The target is Peptidase E from Actinomycetota.

Target sequence: MPDLDDIEGAVLEHDVVWVMGGSVANLLAVWRVHGLDAVLRRAWQAGVVLSGVSAGSICWFQGGTTDSFGPGLRPLTDALGFLPHGNGVHCDSDLGRRPLVHRLVADGTLPVTHCTDDGVRLVYRGTDLVEAVSERLGKGAYLVVREGDRAVEERISPRLLPAPRS

Starting binder sequence: SKEKEEYIKNFKKKLKKFKESGDEFSIDSDDFDEEFFENSEVIASNDPVSPKLLKFIFKRVKKGIKVIVIFNDEDDDDFFLYSLDDDDD

This is the structural model for those sequences.
């Protein structure tokens, strides 16, 4: 492994960090052993844009739903917590995810949880969600909030972006 | 341009290698234009790797936006970084 100070210097020279997917449980364990989580928090505080896909999205949140612990979906509650929300991905392509999010929010396992269909991106400034965007029609984003002992869902229609110029 | 096409080709090769390791790699679109990037601090995404993602990355690197990729090697309990910076003079 390169020296951690060298890694921090390299990250700070960039405008954007992009995290690949995979096992979010493995990602978090490895990062914490090496102190990369602290480096990334400092980079974010210095103005580096944090980004990622699948596990690389969920890792920025307080928790979410994951299949990284073997068969089936399970809660994750101890992600990095840079964003004090939950994250639910693949809502329209993995039909078990959205009902699981509702259950976990309703029983207090997850805080307010921000969910997306495939093709939807969530954009934050600080910890505030400022918009959802998509290039695909019919896609949604969902805020799931605890009210009493139930979960209530608010749909956010993503801003439809124009097709890329070729 | 040959320079643009070669960059996309090399990036595709690296992404293919990491996808073969069993990791899922997903990004939504090529709507990461310059204005979108300047107004955001976190971009959470959940789509598979696509030609649109490769176009987005190429456009950003050509515009001088510096991107660093982080990924884990689950077999070795390790991670590594890859800079997408334009190394040409």
């Amino acid at each position: 492994m390169p020296d951690l100070d060298d890694i921090e210097g390299a990250v700070l020279e960039h405008d954007v960090v992009w995290v690949m997917g995979g096992s979010v449980a493995n990602l978090l364990a490895v990062w914490r052993v090496h102190g990369l989580d602290a480096v990334l928090r400092r980079a974010w505080q210095a103005g580096v844009v944090l980004s990622g896909v699948s596990a690389g999205s969920i890792c920025w949140f307080q928790g979410g739903t994951t299949d990284s612990f073997g068969p089936g979906l399970r809660p994750l509650t101890d992600a990095l917590g840079f964003l004090p929300h939950g994250n639910g991905v693949h809502c329209d392509s993995d039909l078990g995810r959205r009902p699981l999010v509702h259950r976990l929010v309703a029983d207090g396992t997850l805080p307010v949880t921000h969910c997306t269909d495939d093709g939807v991106r969530l954009v934050y400034r600080g910890t505030d969600l400022v918009e959802a965007v998509s290039e695909r029609l019919g896609k949604g984003a969902y805020l799931v909030v605890r009210e009493g002992d139930r979960a209530v869902e608010e749909r956010i229609s993503p801003r439809l972006l124009p097709a890329p110029r070729s | 341009s040959k320079e643009k096409e070669e960059y996309i080709k090399n990036f595709k090769k690296k992404l293919k290698k990491f996808k073969e390791s069993g990791d899922e790699f997903s990004i939504d679109s090529d709507d990461f234009d310059e204005e979108f990037f300047e107004n955001s601090e976190v971009i959470a995404s959940n789509d598979p790797v696509s030609p649109k993602l490769l176009k987005f990355i190429f456009k950003r690197v050509k515009k001088g936006i510096k991107v660093i990729v982080i990924f884990n090697d689950e077999d070795d309990d390790d991670f590594f970084l890859y800079s997408l910076d334009d190394d040409d003079d």

All structures and binding effects described here were inferred by computation, not observed in experiments.

## Candidate 1: N39Y, V42I, A44D

N39Y, V42I and A44D, in and just after the binder's first strand, were predicted to be tolerated but were not retained. The binder moved, Tyr39 leaned against target Arg125, and Ile42 stayed beside target Trp60 and Leu83. Asp44 traded alanine's nonpolar contact with target Phe61 for hydrogen bonds to Ser57 and Asn87.

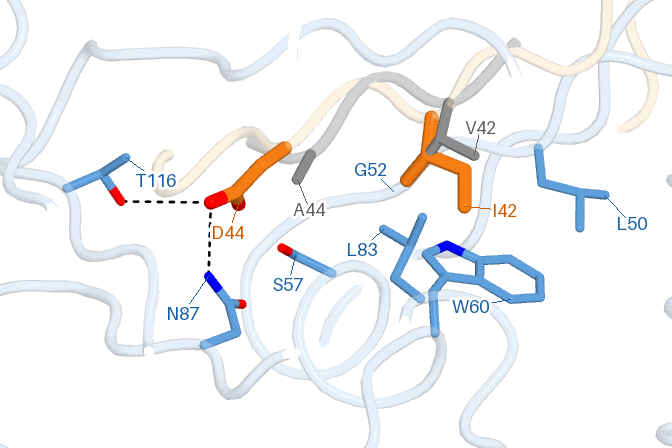
V42I and A44D near target Ser57, Trp60, Leu83 and Asn87, with old side chains gray, new ones orange and target residues blue. The close-ups each come from a single predicted structure, whose polar contacts are dashed; the discussion ignores those that don't recur across predictions.

## Candidate 2: F25Y

The loop substitution F25Y matched the starting design in silico and was not kept. Although the binder settled differently, neither aromatic side chain consistently reached the target.

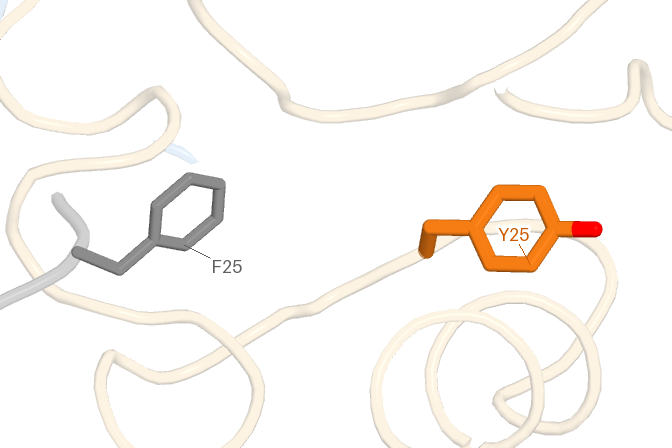
F25Y, with the old binder overlaid on the new pose.

## Candidate 3: D31Y

D31Y was predicted to be tolerated, leaving the starting sequence as the working design. Tyrosine brought a previously unengaged loop position against target Pro162, without evident benefit.

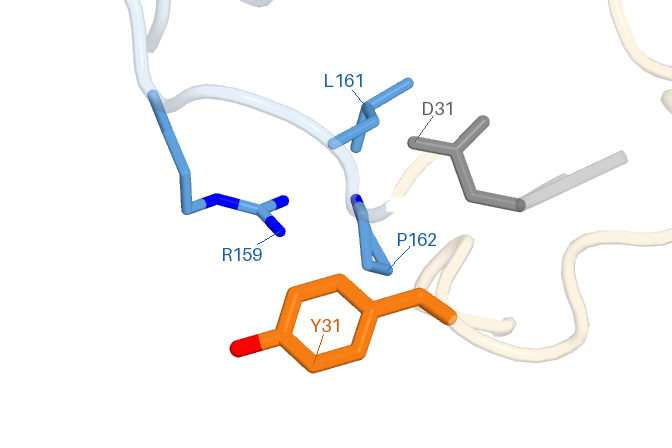
Overlay of D31Y near target Arg159, Leu161 and Pro162.

## Candidate 4: E38G, S40I

With E38G and S40I at the entrance to the first strand, the binder outperformed the working design in silico and replaced it. Ser40 had only grazed the target, whereas Ile40 nestled among target Trp44, Trp60, Leu83 and Tyr124 and paired with the Tyr124 backbone.

Binder Val42 had occupied much of that site. It now sat against target Ser57 and Phe61 and paired with Leu122, so the strand's register, its alignment with the target, had slid by two residues. Isoleucine's hydrophobic bulk probably favored this arrangement, and flexible Gly38 may have eased it, but the pair was not tested separately.

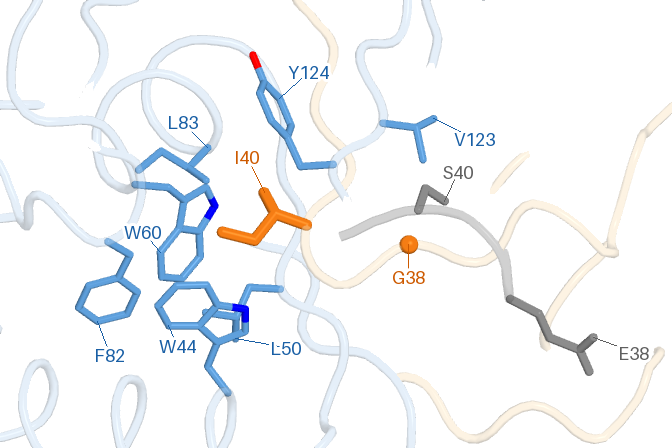
Overlay of S40I and E38G near target Trp44, Trp60, Leu83 and Tyr124.

## Candidate 5: F37G, V42I, L81Y

Together, F37G, V42I and L81Y were predicted to be damaging. Binder Ile42 took over the target's Trp44/Trp60/Leu83 pocket, and the strand reverted to its earlier register, a plausible cause. Loop residue Gly37 lost a faint contact with target Arg125, while third-strand Tyr81 reached target Ala10 as well as Ile7.

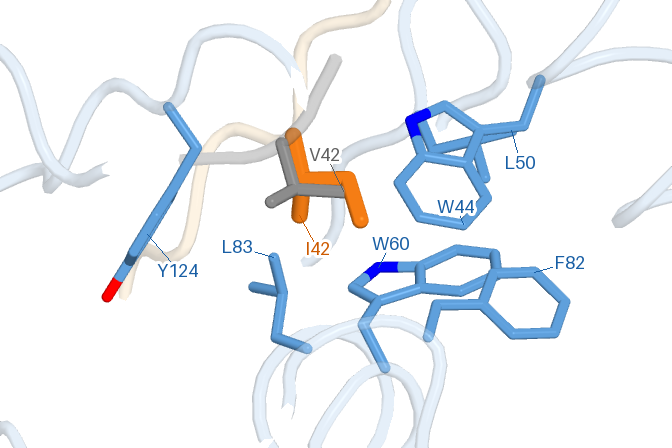
Overlay of V42I near target Trp44, Leu50, Trp60 and Leu83.

## Candidate 6: G64T

G64T underperformed in silico. Both loop residues merely brushed target Asp15, so local contacts do not explain the result. Threonine may have restricted a bend that glycine allowed: the binder moved, and its Asn39 lost backbone pairing with target Leu50 and Tyr124.

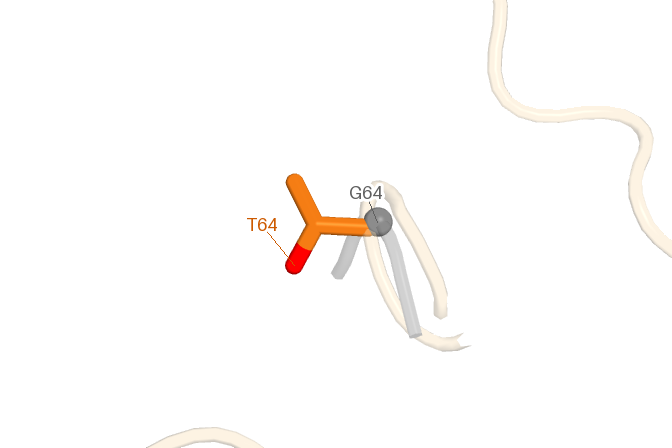
G64T, with no target residue near enough to draw.

## Candidate 7: F37L, V67S

Pairing F37L with V67S was predicted to be damaging. Both positions had been marginal to the interface. Loop residue Leu37 now made a backbone hydrogen bond to target Arg121, and second-strand Ser67 bonded to target Trp18. However, the repositioned binder lost its Asn39 backbone pairing, which may have outweighed these additions.

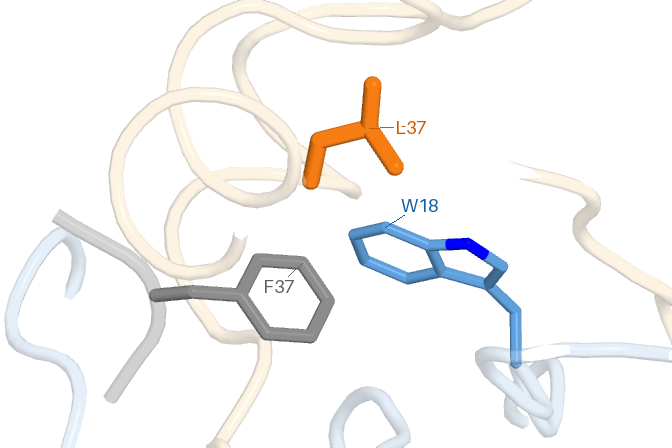
Overlay of F37L with target Trp18.

## Candidate 8: D33E

D33E performed on a par with the working design in silico and was set aside. Lengthening this acidic loop side chain left it still without a lasting partner on the target.

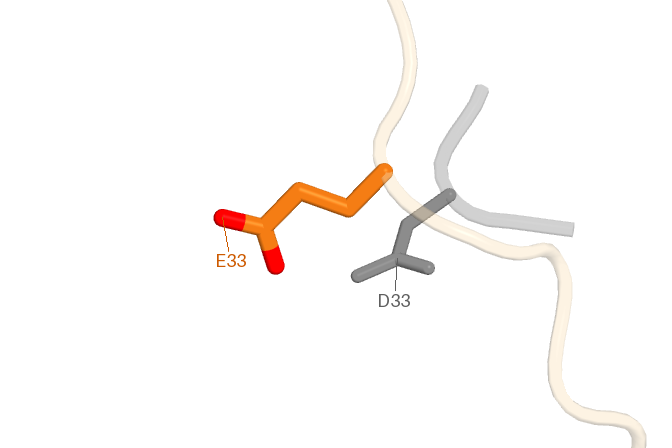
D33E, with the old binder overlaid on the new pose.

## Candidate 9: E74S

The loop substitution E74S was predicted to be tolerated, though it was not adopted. Glutamate had touched target Ser23 and Asn26 and bonded to the Ser23 backbone, while the shorter serine scarcely reached Asn26. A salt bridge from binder Asp30 to target Arg165 also disappeared, suggesting that these polar contacts were dispensable.

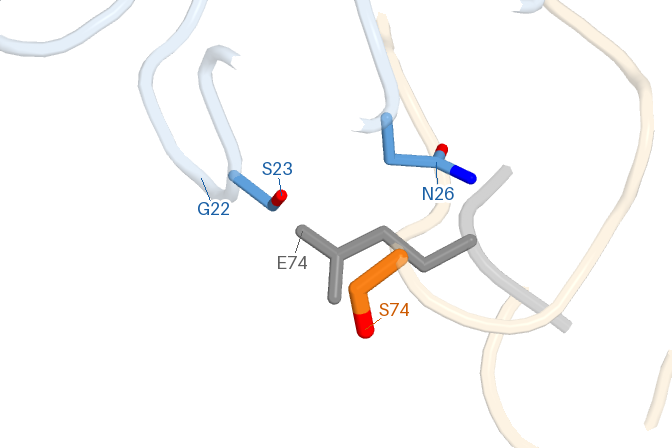
E74S beside target Gly22, Ser23 and Asn26.

## Candidate 10: E41Y

E41Y, in the first strand, underperformed in silico. Tyrosine preserved backbone pairing with target Leu50 and Gly52, but replaced glutamate's salt bridge to target Arg121 with a hydrogen bond and packing. A negative charge probably suited that arginine better than a neutral ring.

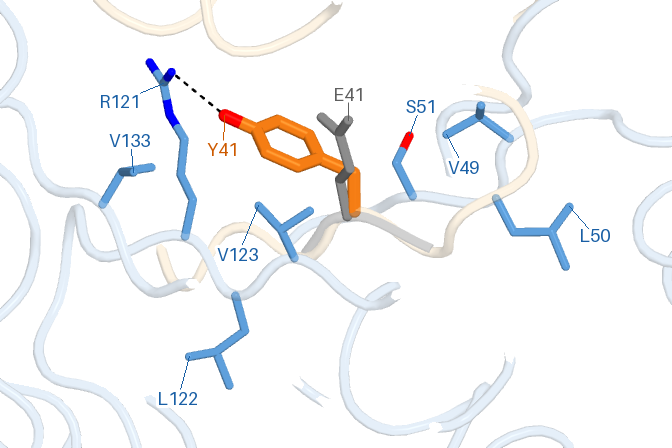
E41Y beside target Leu50, Ser51, Arg121 and Val123.

## Candidate 11: I40V

I40V was predicted to be damaging. Just one carbon smaller, this strand residue left the target's Trp44/Trp60 pocket for Trp18 and Arg121, and lost its pairing with target Tyr124. Valine may have filled the pocket too poorly to hold the strand in place.

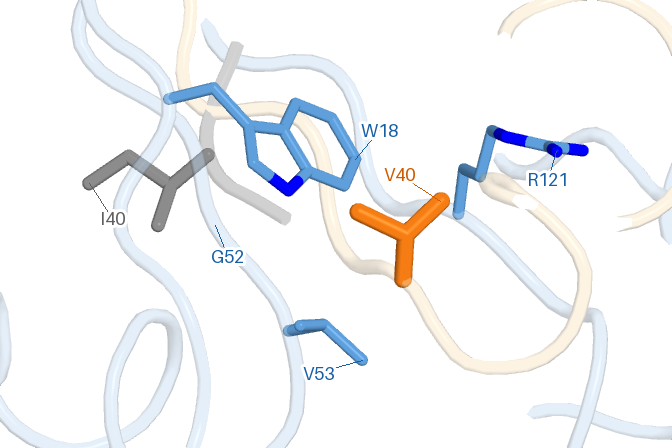
Overlay of I40V near target Trp18, Gly52, Val53 and Arg121.

## Candidate 12: V42I, A44G, N46S

The combination of V42I, A44G and N46S underperformed in silico. Ile42 retained valine's partners. In the following loop, Gly44 lost alanine's contact with target Val89, and Ser46 remained peripheral. The salt bridge from binder Glu41 to target Arg121 also broke, a possible cause that cannot be assigned to one substitution.

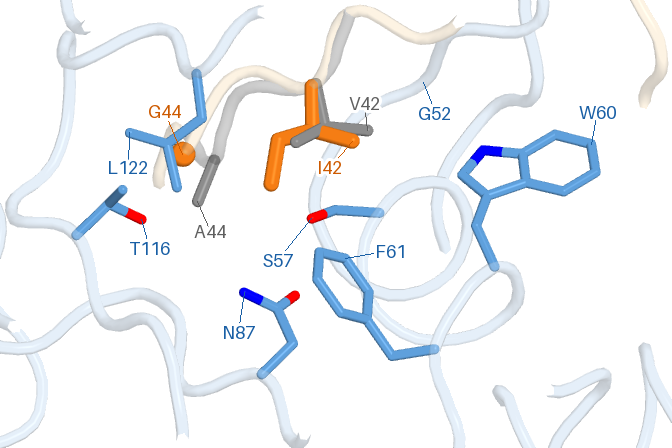
V42I and A44G near target Ser57, Phe61 and Leu122.

## Candidate 13: V42I, F56Y, L81Y

Introducing V42I, F56Y and L81Y was predicted to be damaging. As the binder moved, Ile42 extended to target Trp60 and Tyr124, while binder Ile40 lost its packing against Tyr124. On the second helix, the more polar Tyr56 largely gave up phenylalanine's contacts with target Trp18 and Arg121. Tyr81 added target Pro2 and Ala10, apparently without compensating.

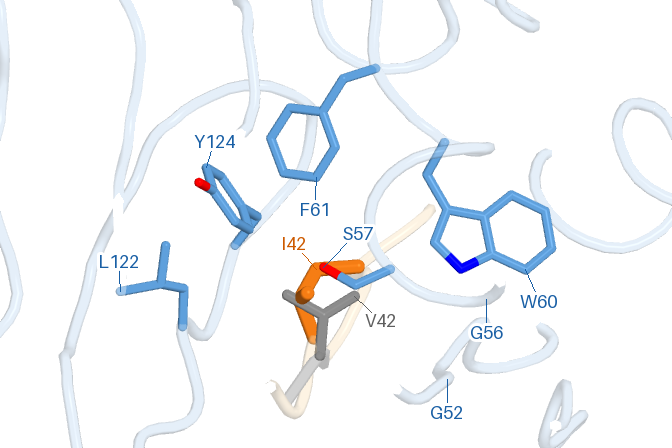
V42I among target Ser57, Trp60, Phe61 and Tyr124.

## Candidate 14: K17E, I43Q, V49P

K17E, I43Q and V49P were predicted to be advantageous together, and all entered the working design. Strand residue Gln43 kept isoleucine's backbone pairing with target Gly52 and Ser54 and added a hydrogen bond to Arg121, a suitable partner for an amide. Loop residue Pro49 rested on target Trp18, whereas valine had only skimmed Met20.

Position 17, in the first helix, stayed out of the interface, but the binder's movement brought its Tyr7 and Phe11 against target Trp18. The individual contributions remain unresolved.

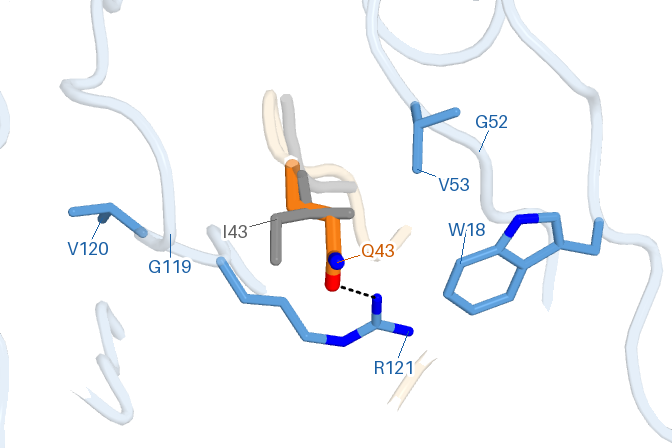
I43Q near target Trp18, Gly52, Val53 and Arg121.

## Candidate 15: V42I

On its own, V42I underperformed by a wide margin in silico. Valine had fitted against target Ser57 and Phe61 and paired with the Leu122 backbone. Isoleucine lost these interactions and lay against target Trp60 and Tyr124, while binder Phe37 and Gly38 let go of target Trp44. The larger side chain may tend to compete for Ile40's pocket, although it had stayed in place in candidate 12.

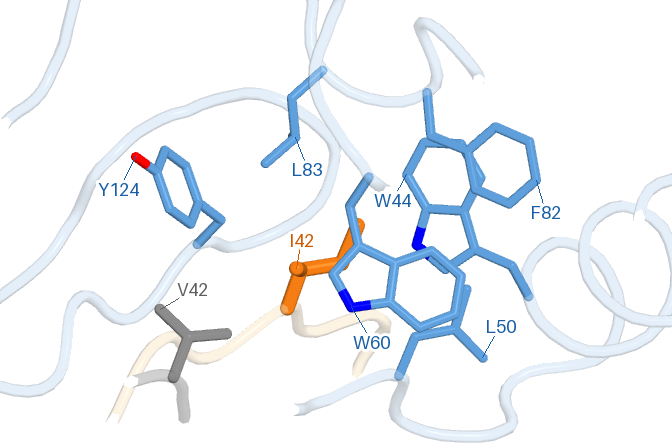
Overlay of V42I near target Trp44, Trp60 and Tyr124.

## Candidate 16: E41D, Q43I, K52E

E41D, Q43I and K52E were jointly predicted to be damaging. The shorter Asp41 lost the salt bridge to target Arg121, and Ile43 lost glutamine's hydrogen bond to it, as the strand slipped toward its starting register. On the second helix, Glu52 shed nearly all of lysine's contacts with target Glu135 and Leu161 through Pro164. Any of these losses could have contributed.

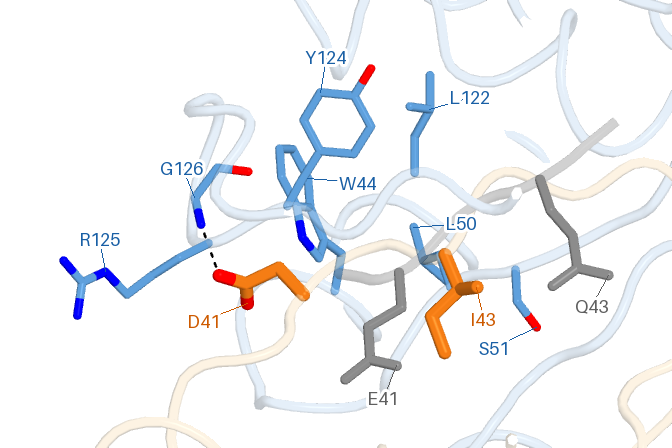
Overlay of E41D and Q43I near target Trp44, Leu50, Tyr124 and Arg125.

## Candidate 17: N39Y

N39Y outperformed the working design in silico and was carried forward. Tyrosine kept asparagine's contact with target Val49 and backbone pairing with Leu50, and also lay against target Arg125. Aromatic rings associate well with arginine, which may have steadied this end of the strand. Neighboring binder Gly38 gained a backbone hydrogen bond with target Gly126.

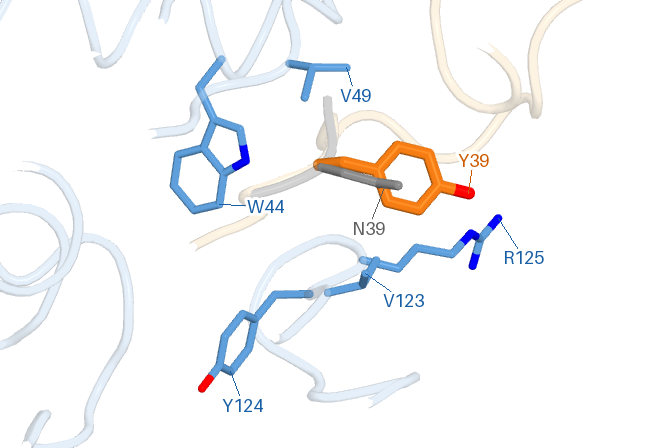
N39Y beside target Val49, Tyr124 and Arg125.

## Candidate 18: S45P, N46R, K66E

The loop substitutions S45P, N46R and K66E were predicted to be severely damaging. Binder positions 45 and 46 remained peripheral, and Glu66 kept lysine's interactions with target His14, Asp15 and Val16, so direct contacts explain little. Proline may have distorted the strand's exit, since binder Gln43 and Ala44 lost contact with target Val53 and Val89 respectively, but the altered charges could also have mattered.

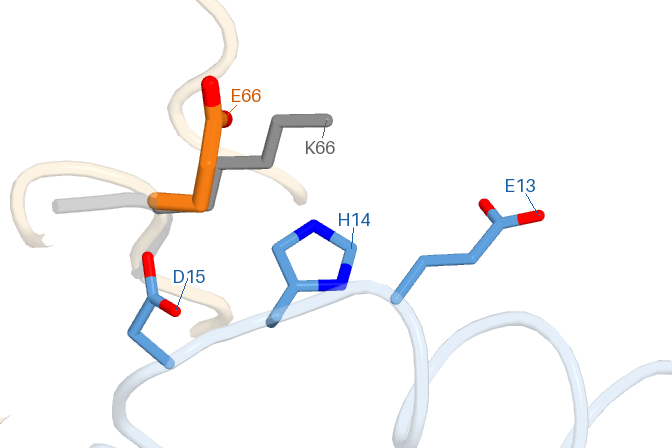
K66E beside target Glu13, His14 and Asp15.

## The resulting design

Candidate 17 was the best overall. Carrying K17E, E38G, N39Y, S40I, I43Q and V49P, it far outperformed the starting design in silico, with a confidently predicted interface.

Final binder sequence: SKEKEEYIKNFKKKLKEFKESGDEFSIDSDDFDEEFFGYIEVQASNDPPSPKLLKFIFKRVKKGIKVIVIFNDEDDDDFFLYSLDDDDD

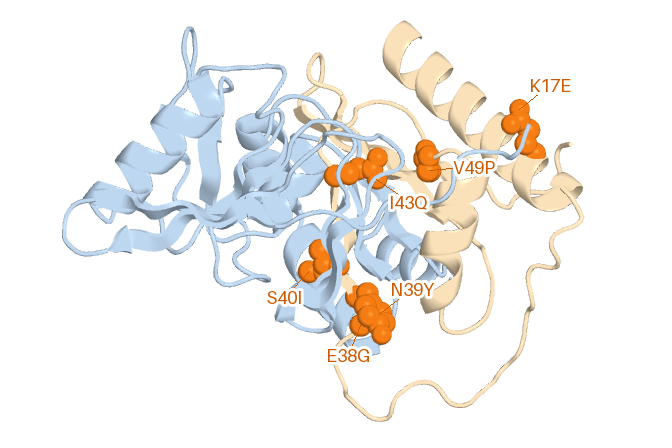
The final complex, with the target pale blue, the binder pale orange and side chains that differ from the start as orange spheres.

## What the predictions favor

The predictions favored a binder strand at positions 39 to 43, paired with the target backbone along Leu50 to Ser54 and at Leu122 and Tyr124. On one face, isoleucine at 40 filled the target's hydrophobic pocket of Trp44, Leu50, Trp60, Phe82 and Leu83, while the smaller valine at 42 suited target Ser57 and Phe61. The other face complemented the target's arginines: an aromatic ring at 39 for Arg125, and glutamate at 41 and probably glutamine at 43 for Arg121.

Binder Lys66, Ile68 and Ile70 provided further backbone pairing along target Asp15 to Met20, and binder Phe11, Pro49 and Ile57 gave target Trp18 nonpolar cover. Binder Phe79 lay against target Ile7, Val30 and Leu36. These modelled contacts appear worth preserving, though none was tested in isolation.

The predictions argued against shrinking binder Ile40, enlarging Val42 once Ile40 was present, replacing Glu41 with a neutral ring, or exchanging Gly64 for threonine. They strongly disfavored S45P, N46R and K66E in combination, and substitutions at binder positions 25, 31, 33 and 74 offered little. Added contacts were generally not enough when the first strand lost its favored register.